# Substitutions in a minibinder for UPF0145 protein Celf_1447

The target is UPF0145 protein Celf_1447: MIVVTTNEIPGYRIQAVLGEVMGLTVRSTNIGGAFTASLRAIGGGEIPEYTTIMYESRHEVMRRMVDEARERGANAVVAMRFDTGAVGNFSEVCVYGTAVVAEPIPAGEAGATGQSAQVAAATPAAEG

The starting binder is: SREEETERVRKEGLELFSRVKEALLKEAKSDFQKRVVRKFFKAGMDIIREEALTDDEVGQLLALVLQRVDFFFRKQ

The two are predicted to dock like this:
Amino acid sequence: MIVVTTNEIPGYRIQAVLGEVMGLTVRSTNIGGAFTASLRAIGGGEIPEYTTIMYESRHEVMRRMVDEARERGANAVVAMRFDTGAVGNFSEVCVYGTAVVAEPIPAGEAGATGQSAQVAAATPAAEG
Amino acid sequence: SREEETERVRKEGLELFSRVKEALLKEAKSDFQKRVVRKFFKAGMDIIREEALTDDEVGQLLALVLQRVDFFFRKQ
Repeated sequence: MIVVTTNEIPGYRIQAVLGEVMGLTVRSTNIGGAFTASLRAIGGGEIPEYTTIMYESRHEVMRRMVDEARERGANAVVAMRFDTGAVGNFSEVCVYGTAVVAEPIPAGEAGATGQSAQVAAATPAAEG
Repeated sequence: SREEETERVRKEGLELFSRVKEALLKEAKSDFQKRVVRKFFKAGMDIIREEALTDDEVGQLLALVLQRVDFFFRKQ
């Protein structure tokens, strides 16, 4: 699954727009927890446990968005964005974008790249 | 008991979330807005089902869900 933050994929033509897709998680964070407050009182800065949780959340929401895109028959997501929010003890991480069908532009056509031309050449004929 | 209070909060929290969800689905103007409502409310309701929340925490969770839905409703 190709995922980009841009509206276009260099070397590809968007052939179908299959709508918006999204992945999200909501977690109880206990931001004022005694352990976290103790670490911040000592010196501030990065708190590795929260950083690990945030990375894991980003991977999970990405996976969920990609799964939704695949269910719709997409091979790419464009205009991908991450976003977060928090109220009290709860936080949210989400990712969203536009699911599309993108076809690689073959060699010799305008807009082709070396990578897209290789992908186009390697794609077997599906019809018998 | 604590177990009875927890189950009361869960039941009432899920009922509240369901009513607000349905109201927002009626306000939604696109399939995307409806999907946003469904996804955020499912996530919030799953937490209510799986965790022992207080009434205040249910309110915080609803506020978060509403904040995020409103954000996506404004992104016309």

All structures and outcomes here are computed predictions, not measurements, and real binding may differ.

## Arginine in place of Phe32, phenylalanine in place of Lys75

True or false: these binder substitutions would boost affinity over the reference, the best design so far (initially the start). False; predicted affinity goes down. Phe32 and Lys75 rest against target Glu20 and Tyr96, respectively, but their replacements cannot be placed reliably.

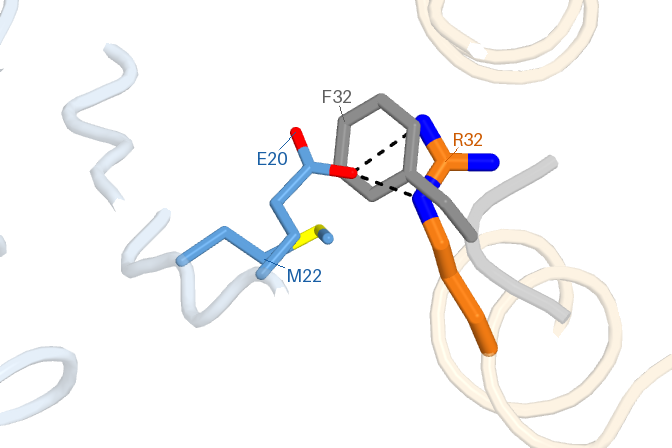
Arginine (orange) in place of Phe32 (gray), near target Glu20 and Met22 (blue). The close-ups each come from a single predicted structure, whose polar contacts are dashed; only those that persist from model to model count as bonds in the text.

## Isoleucine in place of Phe32, leucine in place of Ala43, tyrosine in place of Phe72

Should I expect this variant to bind better? No, expect a steep decline. Its pose is uncertain, but leucine may crowd target Val26, and tyrosine's hydroxyl may not suit Phe72's site against target Met22, Cys94 and Tyr96.

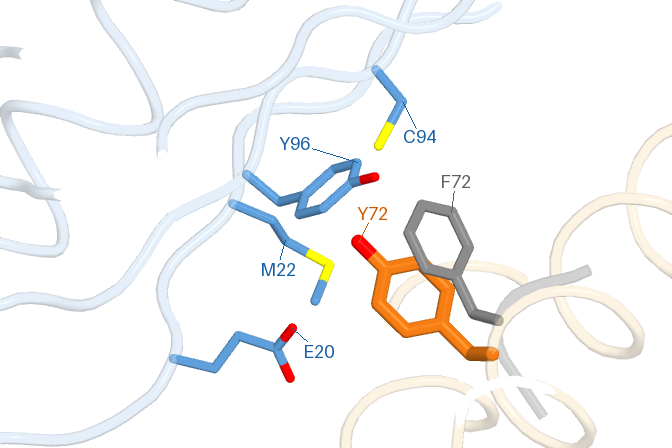
Tyrosine in place of Phe72, near target Met22, Cys94 and Tyr96.

## Threonine in place of Gln60, tryptophan in place of Leu61, tyrosine in place of Ala63

Which tag fits: better, worse or tie? Far worse, by prediction. Gln60 and Leu61 lie against target Phe90, and Ala63 grazes target Val87. Two added aromatics might overfill this region, though no dependable complex emerges.

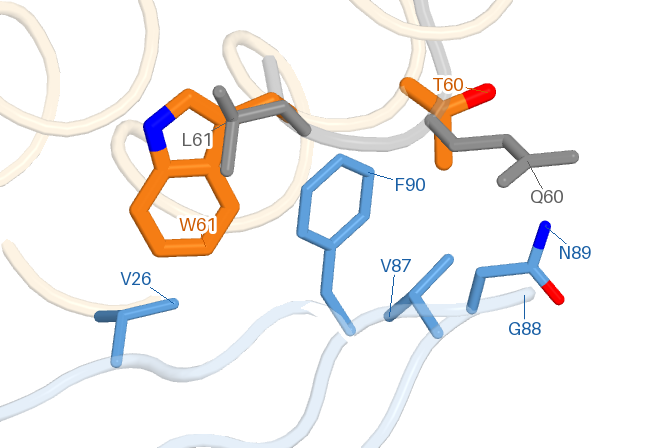
Threonine and tryptophan in place of Gln60 and Leu61, near target Phe90.

## Tryptophan in place of Leu61, phenylalanine in place of Leu64

Is this variant worth synthesizing for tighter binding? No, it is predicted to bind much worse. Leu64 nestles among target Gly85, Val87, Phe90 and their neighbors, where larger side chains may not fit. The new contacts are unresolved.

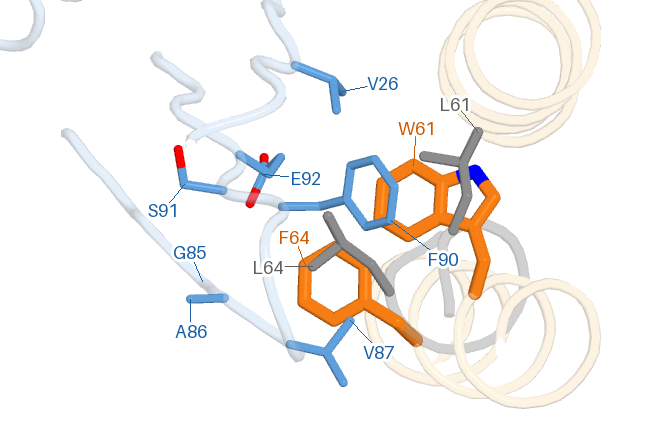
Tryptophan and phenylalanine in place of Leu61 and Leu64, near target Val87 and Phe90.

## Lysine in place of Arg68, leucine in place of Lys75

Does this pair improve binding, or is it a liability? It improves predicted binding, and both substitutions enter the reference. Lys68 keeps arginine's salt bridges to target Asp83 and Glu92, while Leu75 still meets target Tyr96. Binder Lys39 and Phe40 gain contacts with target Leu24 and Cys94, respectively. Nonpolar leucine may suit the aromatic ring better, but neither substitution is tested alone.

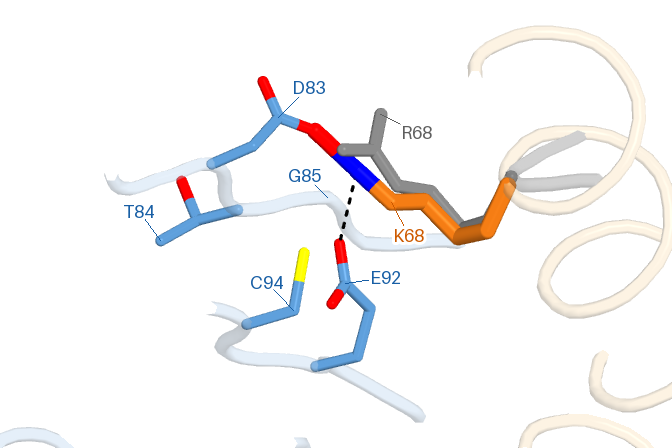
Lysine in place of Arg68, near target Asp83 and Glu92.

## Valine in place of Arg35, leucine in place of Val36, isoleucine in place of Glu57

True or false: this trio would boost affinity. False; modelled affinity falls sharply. Arg35 hydrogen-bonds to the target's Glu20 backbone, and Glu57 to target Asn89. The new arrangement is unclear, but nonpolar side chains can supply neither bond.

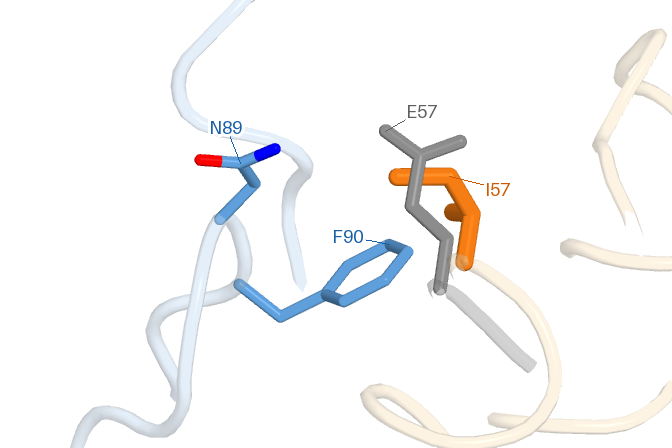
Isoleucine in place of Glu57, near target Asn89 and Phe90.

## Aspartate in place of Phe32, glutamate in place of Phe71

Should I expect these substitutions to boost binding? No, expect a large decline. The original rings lean on target Glu20 and Asp83, respectively. Those acids plausibly repel the new negative charges, although no settled pose confirms it.

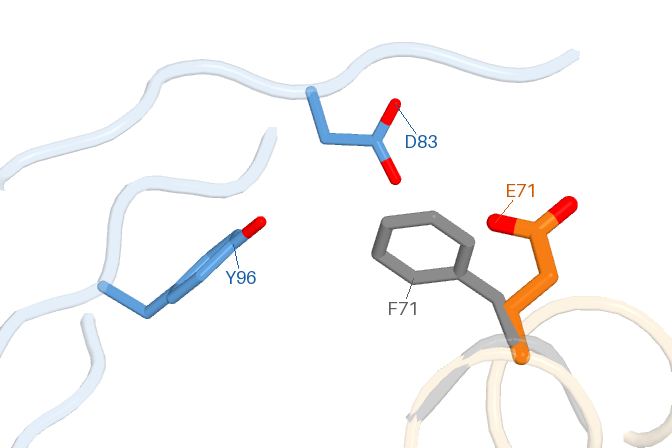
Glutamate in place of Phe71, near target Asp83 and Tyr96.

## Arginine in place of Phe40, phenylalanine in place of Glu57

Better, worse or tie? Much worse in the prediction, with no trustworthy placement. Phe40 covers target Met22, Leu24, Glu92 and Cys94, a mostly nonpolar patch that may resist burying arginine. Phenylalanine also cannot reproduce Glu57's hydrogen bond.

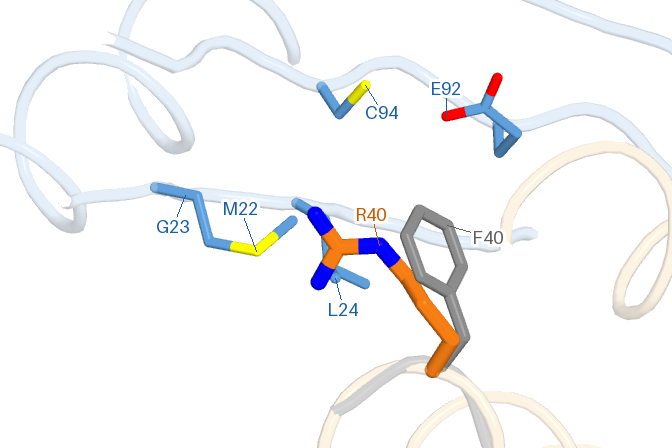
Arginine in place of Phe40, overlaid on the reference pose, near target Met22, Leu24 and Glu92.

## Proline in place of Arg35, leucine in place of Gln60, aspartate in place of Phe71

Is this variant worth making for tighter binding? No, far weaker binding is expected. Its geometry is uncertain, but proline may disrupt the binder's second helix where Arg35 bonds to target Glu20, and aspartate may repel target Asp83.

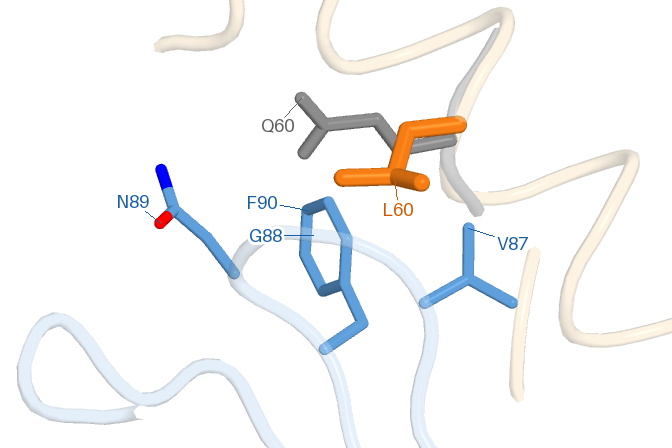
Leucine in place of Gln60, overlaid on the reference pose, near target Asn89 and Phe90.

## Leucine in place of Phe32, isoleucine in place of Lys39, alanine in place of Ile47

Is this set an improvement or a liability? A serious predicted liability. Isoleucine cannot keep Lys39's salt bridge to target Glu68, and alanine probably loses Ile47's reach to target Val26 and Arg27. No reliable structure settles the cause.

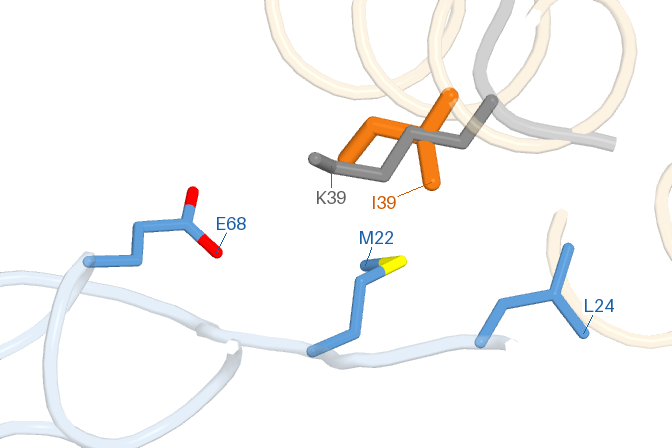
Isoleucine in place of Lys39, near target Met22, Leu24 and Glu68.

## Arginine in place of Ala43, serine in place of Glu51, tyrosine in place of Leu61

True or false: these substitutions would raise affinity. False; computed affinity drops steeply, leaving the pose in doubt. Glu51 only brushes target Ser28, so crowding seems likelier to matter, where Ala43 meets target Val26 or Leu61 meets target Phe90.

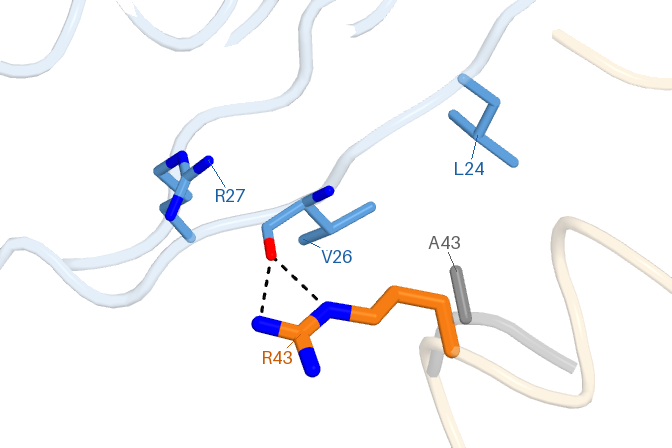
Arginine in place of Ala43, near target Leu24 and Val26.

## Tyrosine in place of Phe32, histidine in place of Gln76

Should I expect a boost from this pair? No, expect a decline. Tyr32 still touches target Glu20, while His76 loses glutamine's faint contact with it. Binder Arg35 loses its hydrogen bond to that residue's backbone, and Phe40 leaves target Glu92, which may explain the drop.

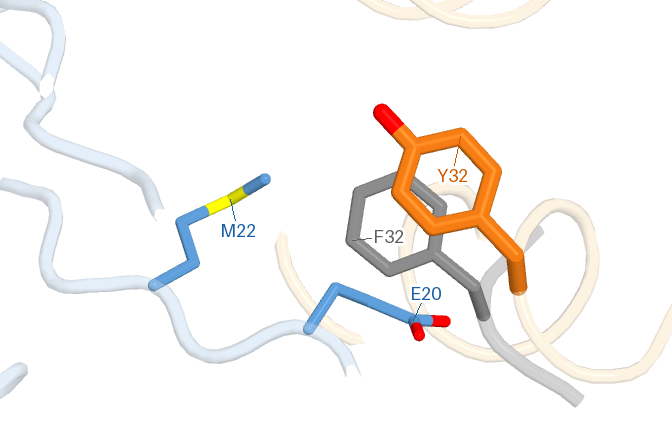
Tyrosine in place of Phe32, near target Glu20 and Met22.

## Tyrosine in place of Phe40, aspartate in place of both Glu57 and Gly59

Which tag applies: better, worse or tie? Far better, by prediction, and all three substitutions join the reference. Tyr40 keeps the ring's packing against target Met22, Leu24 and Glu92, gives up Cys94, and adds a hydrogen bond to Glu92. Binder Phe32 also reaches target Met22.

Asp57 stays against target Phe90 but loses the bond to Asn89, and binder position 59 has no lasting contact before or after. Tyrosine's hydroxyl pairing with the target's carboxylate is a plausible cause, though no variant isolates it.

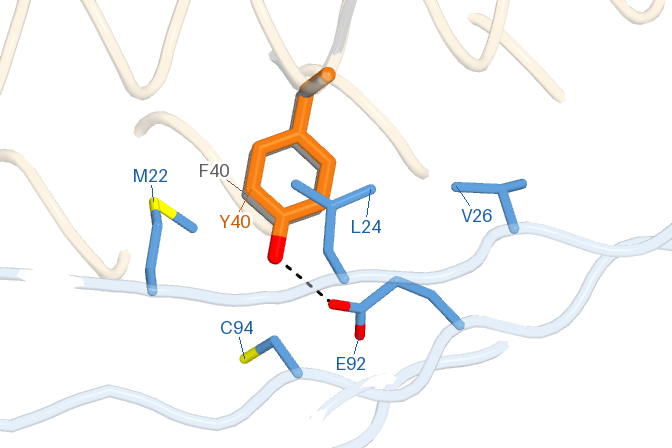
Tyrosine in place of Phe40, near target Met22, Leu24 and Glu92.

## Tyrosine in place of Lys39, asparagine in place of Asp57, arginine in place of Leu64

Does this variant merit synthesis for tighter binding? No, it is expected to bind far worse. The modelled complex is unreliable, but arginine may force a long, charged chain into Leu64's snug site beside target Val87 and Phe90.

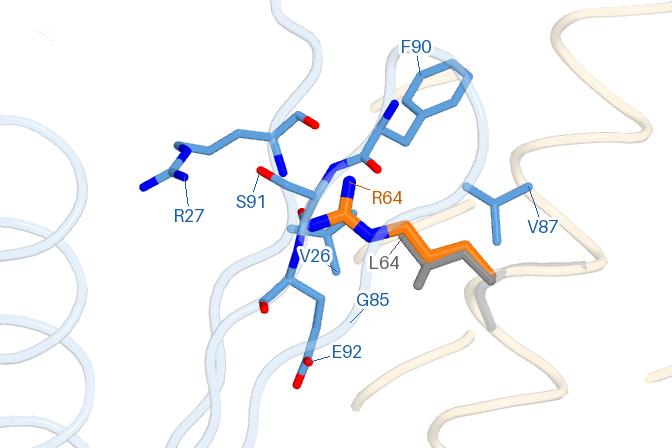
Arginine in place of Leu64, overlaid on the reference pose, near target Val87 and Phe90.

## Tyrosine in place of both Lys39 and Gln60

Do these tyrosines improve binding, or are they a liability? They are a predicted liability. Tyr60 retains glutamine's contacts with target Val87, Gly88 and Phe90. Tyr39 trades the salt bridge to target Glu68 for packing and a hydrogen bond, suggesting that lysine's charge matters.

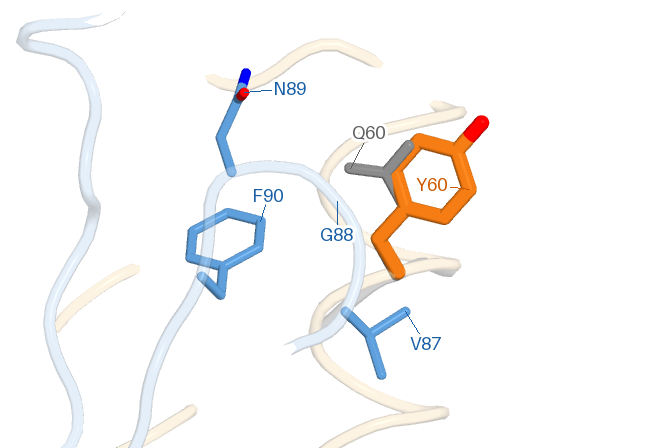
Tyrosine in place of Gln60, near target Val87, Gly88 and Phe90.

## Tryptophan in place of Arg35, isoleucine in place of Gln60, methionine in place of Leu75

True or false: this combination would boost affinity. False; predicted affinity plunges. Trp35 lies along target Glu20, Val21 and Met22 but lacks arginine's backbone hydrogen bond and salt bridge to target Glu68, possibly a costly trade. Ile60 loses target Gly88, Met75 keeps target Tyr96, and binder Phe32 and Val36 leave target Met22.

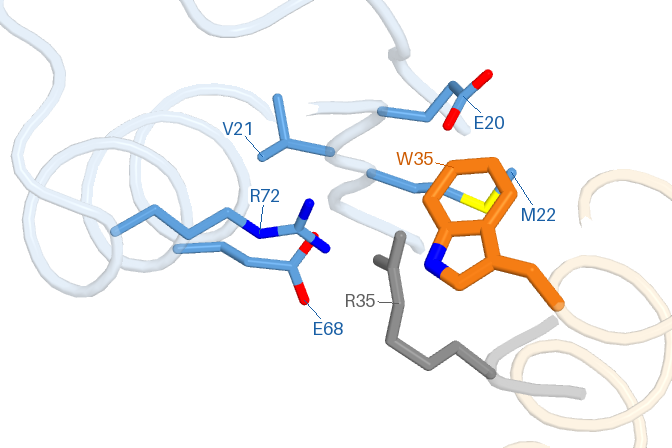
Tryptophan in place of Arg35, near target Glu20, Met22 and Glu68.

## Aspartate in place of both Phe32 and Ala63, alanine in place of Leu53

Should I expect stronger binding here? No, expect a major decline. Asp32 forfeits the ring's packing against target Glu20 and Met22, Ala53 loses target Phe90, and Asp63 sets a charge against nonpolar target Val87. Binder Ile47 gains target Phe90, but Val36 loses target Met22, so poorer packing overall may be responsible.

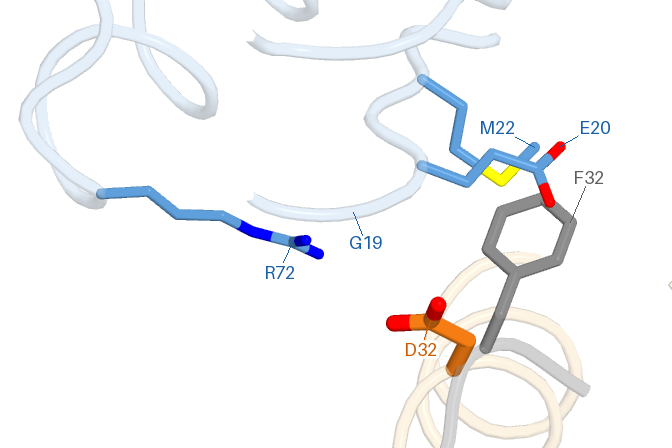
Aspartate in place of Phe32, near target Glu20, Met22 and Arg72.

## What this target wants from a binder

The best design carries Tyr40, Asp57, Asp59, Lys68 and Leu75, and is predicted to bind far better than the start: SREEETERVRKEGLELFSRVKEALLKEAKSDFQKRVVRKYFKAGMDIIREEALTDDDVDQLLALVLQKVDFFFRLQ

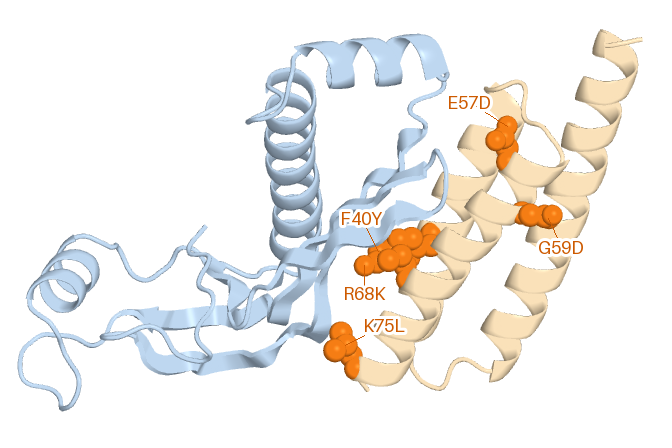
The final complex, with the target pale blue, the binder pale orange and the substituted side chains as orange spheres.

The predictions favor two helices laying nonpolar side chains across the target's strands. Binder Phe32, Val36 and Phe72 cover target Met22; Ala43 and Ile47 meet target Val26; Leu53, Leu61 and Leu64 gather at target Phe90; and Phe71 and Leu75 touch target Tyr96.

They also favor partners for the target's acids: positive charges at binder positions 35 and 39 for Glu68, another at 68 for Asp83 and Glu92, and an aromatic hydrogen-bond donor at 40 for Glu92.

They disfavor extra bulk at binder positions 43, 61 and 64, acids at 32 and 71, and uncharged replacements at 35 and 39. Because every variant combines substitutions, each of these preferences remains an inference.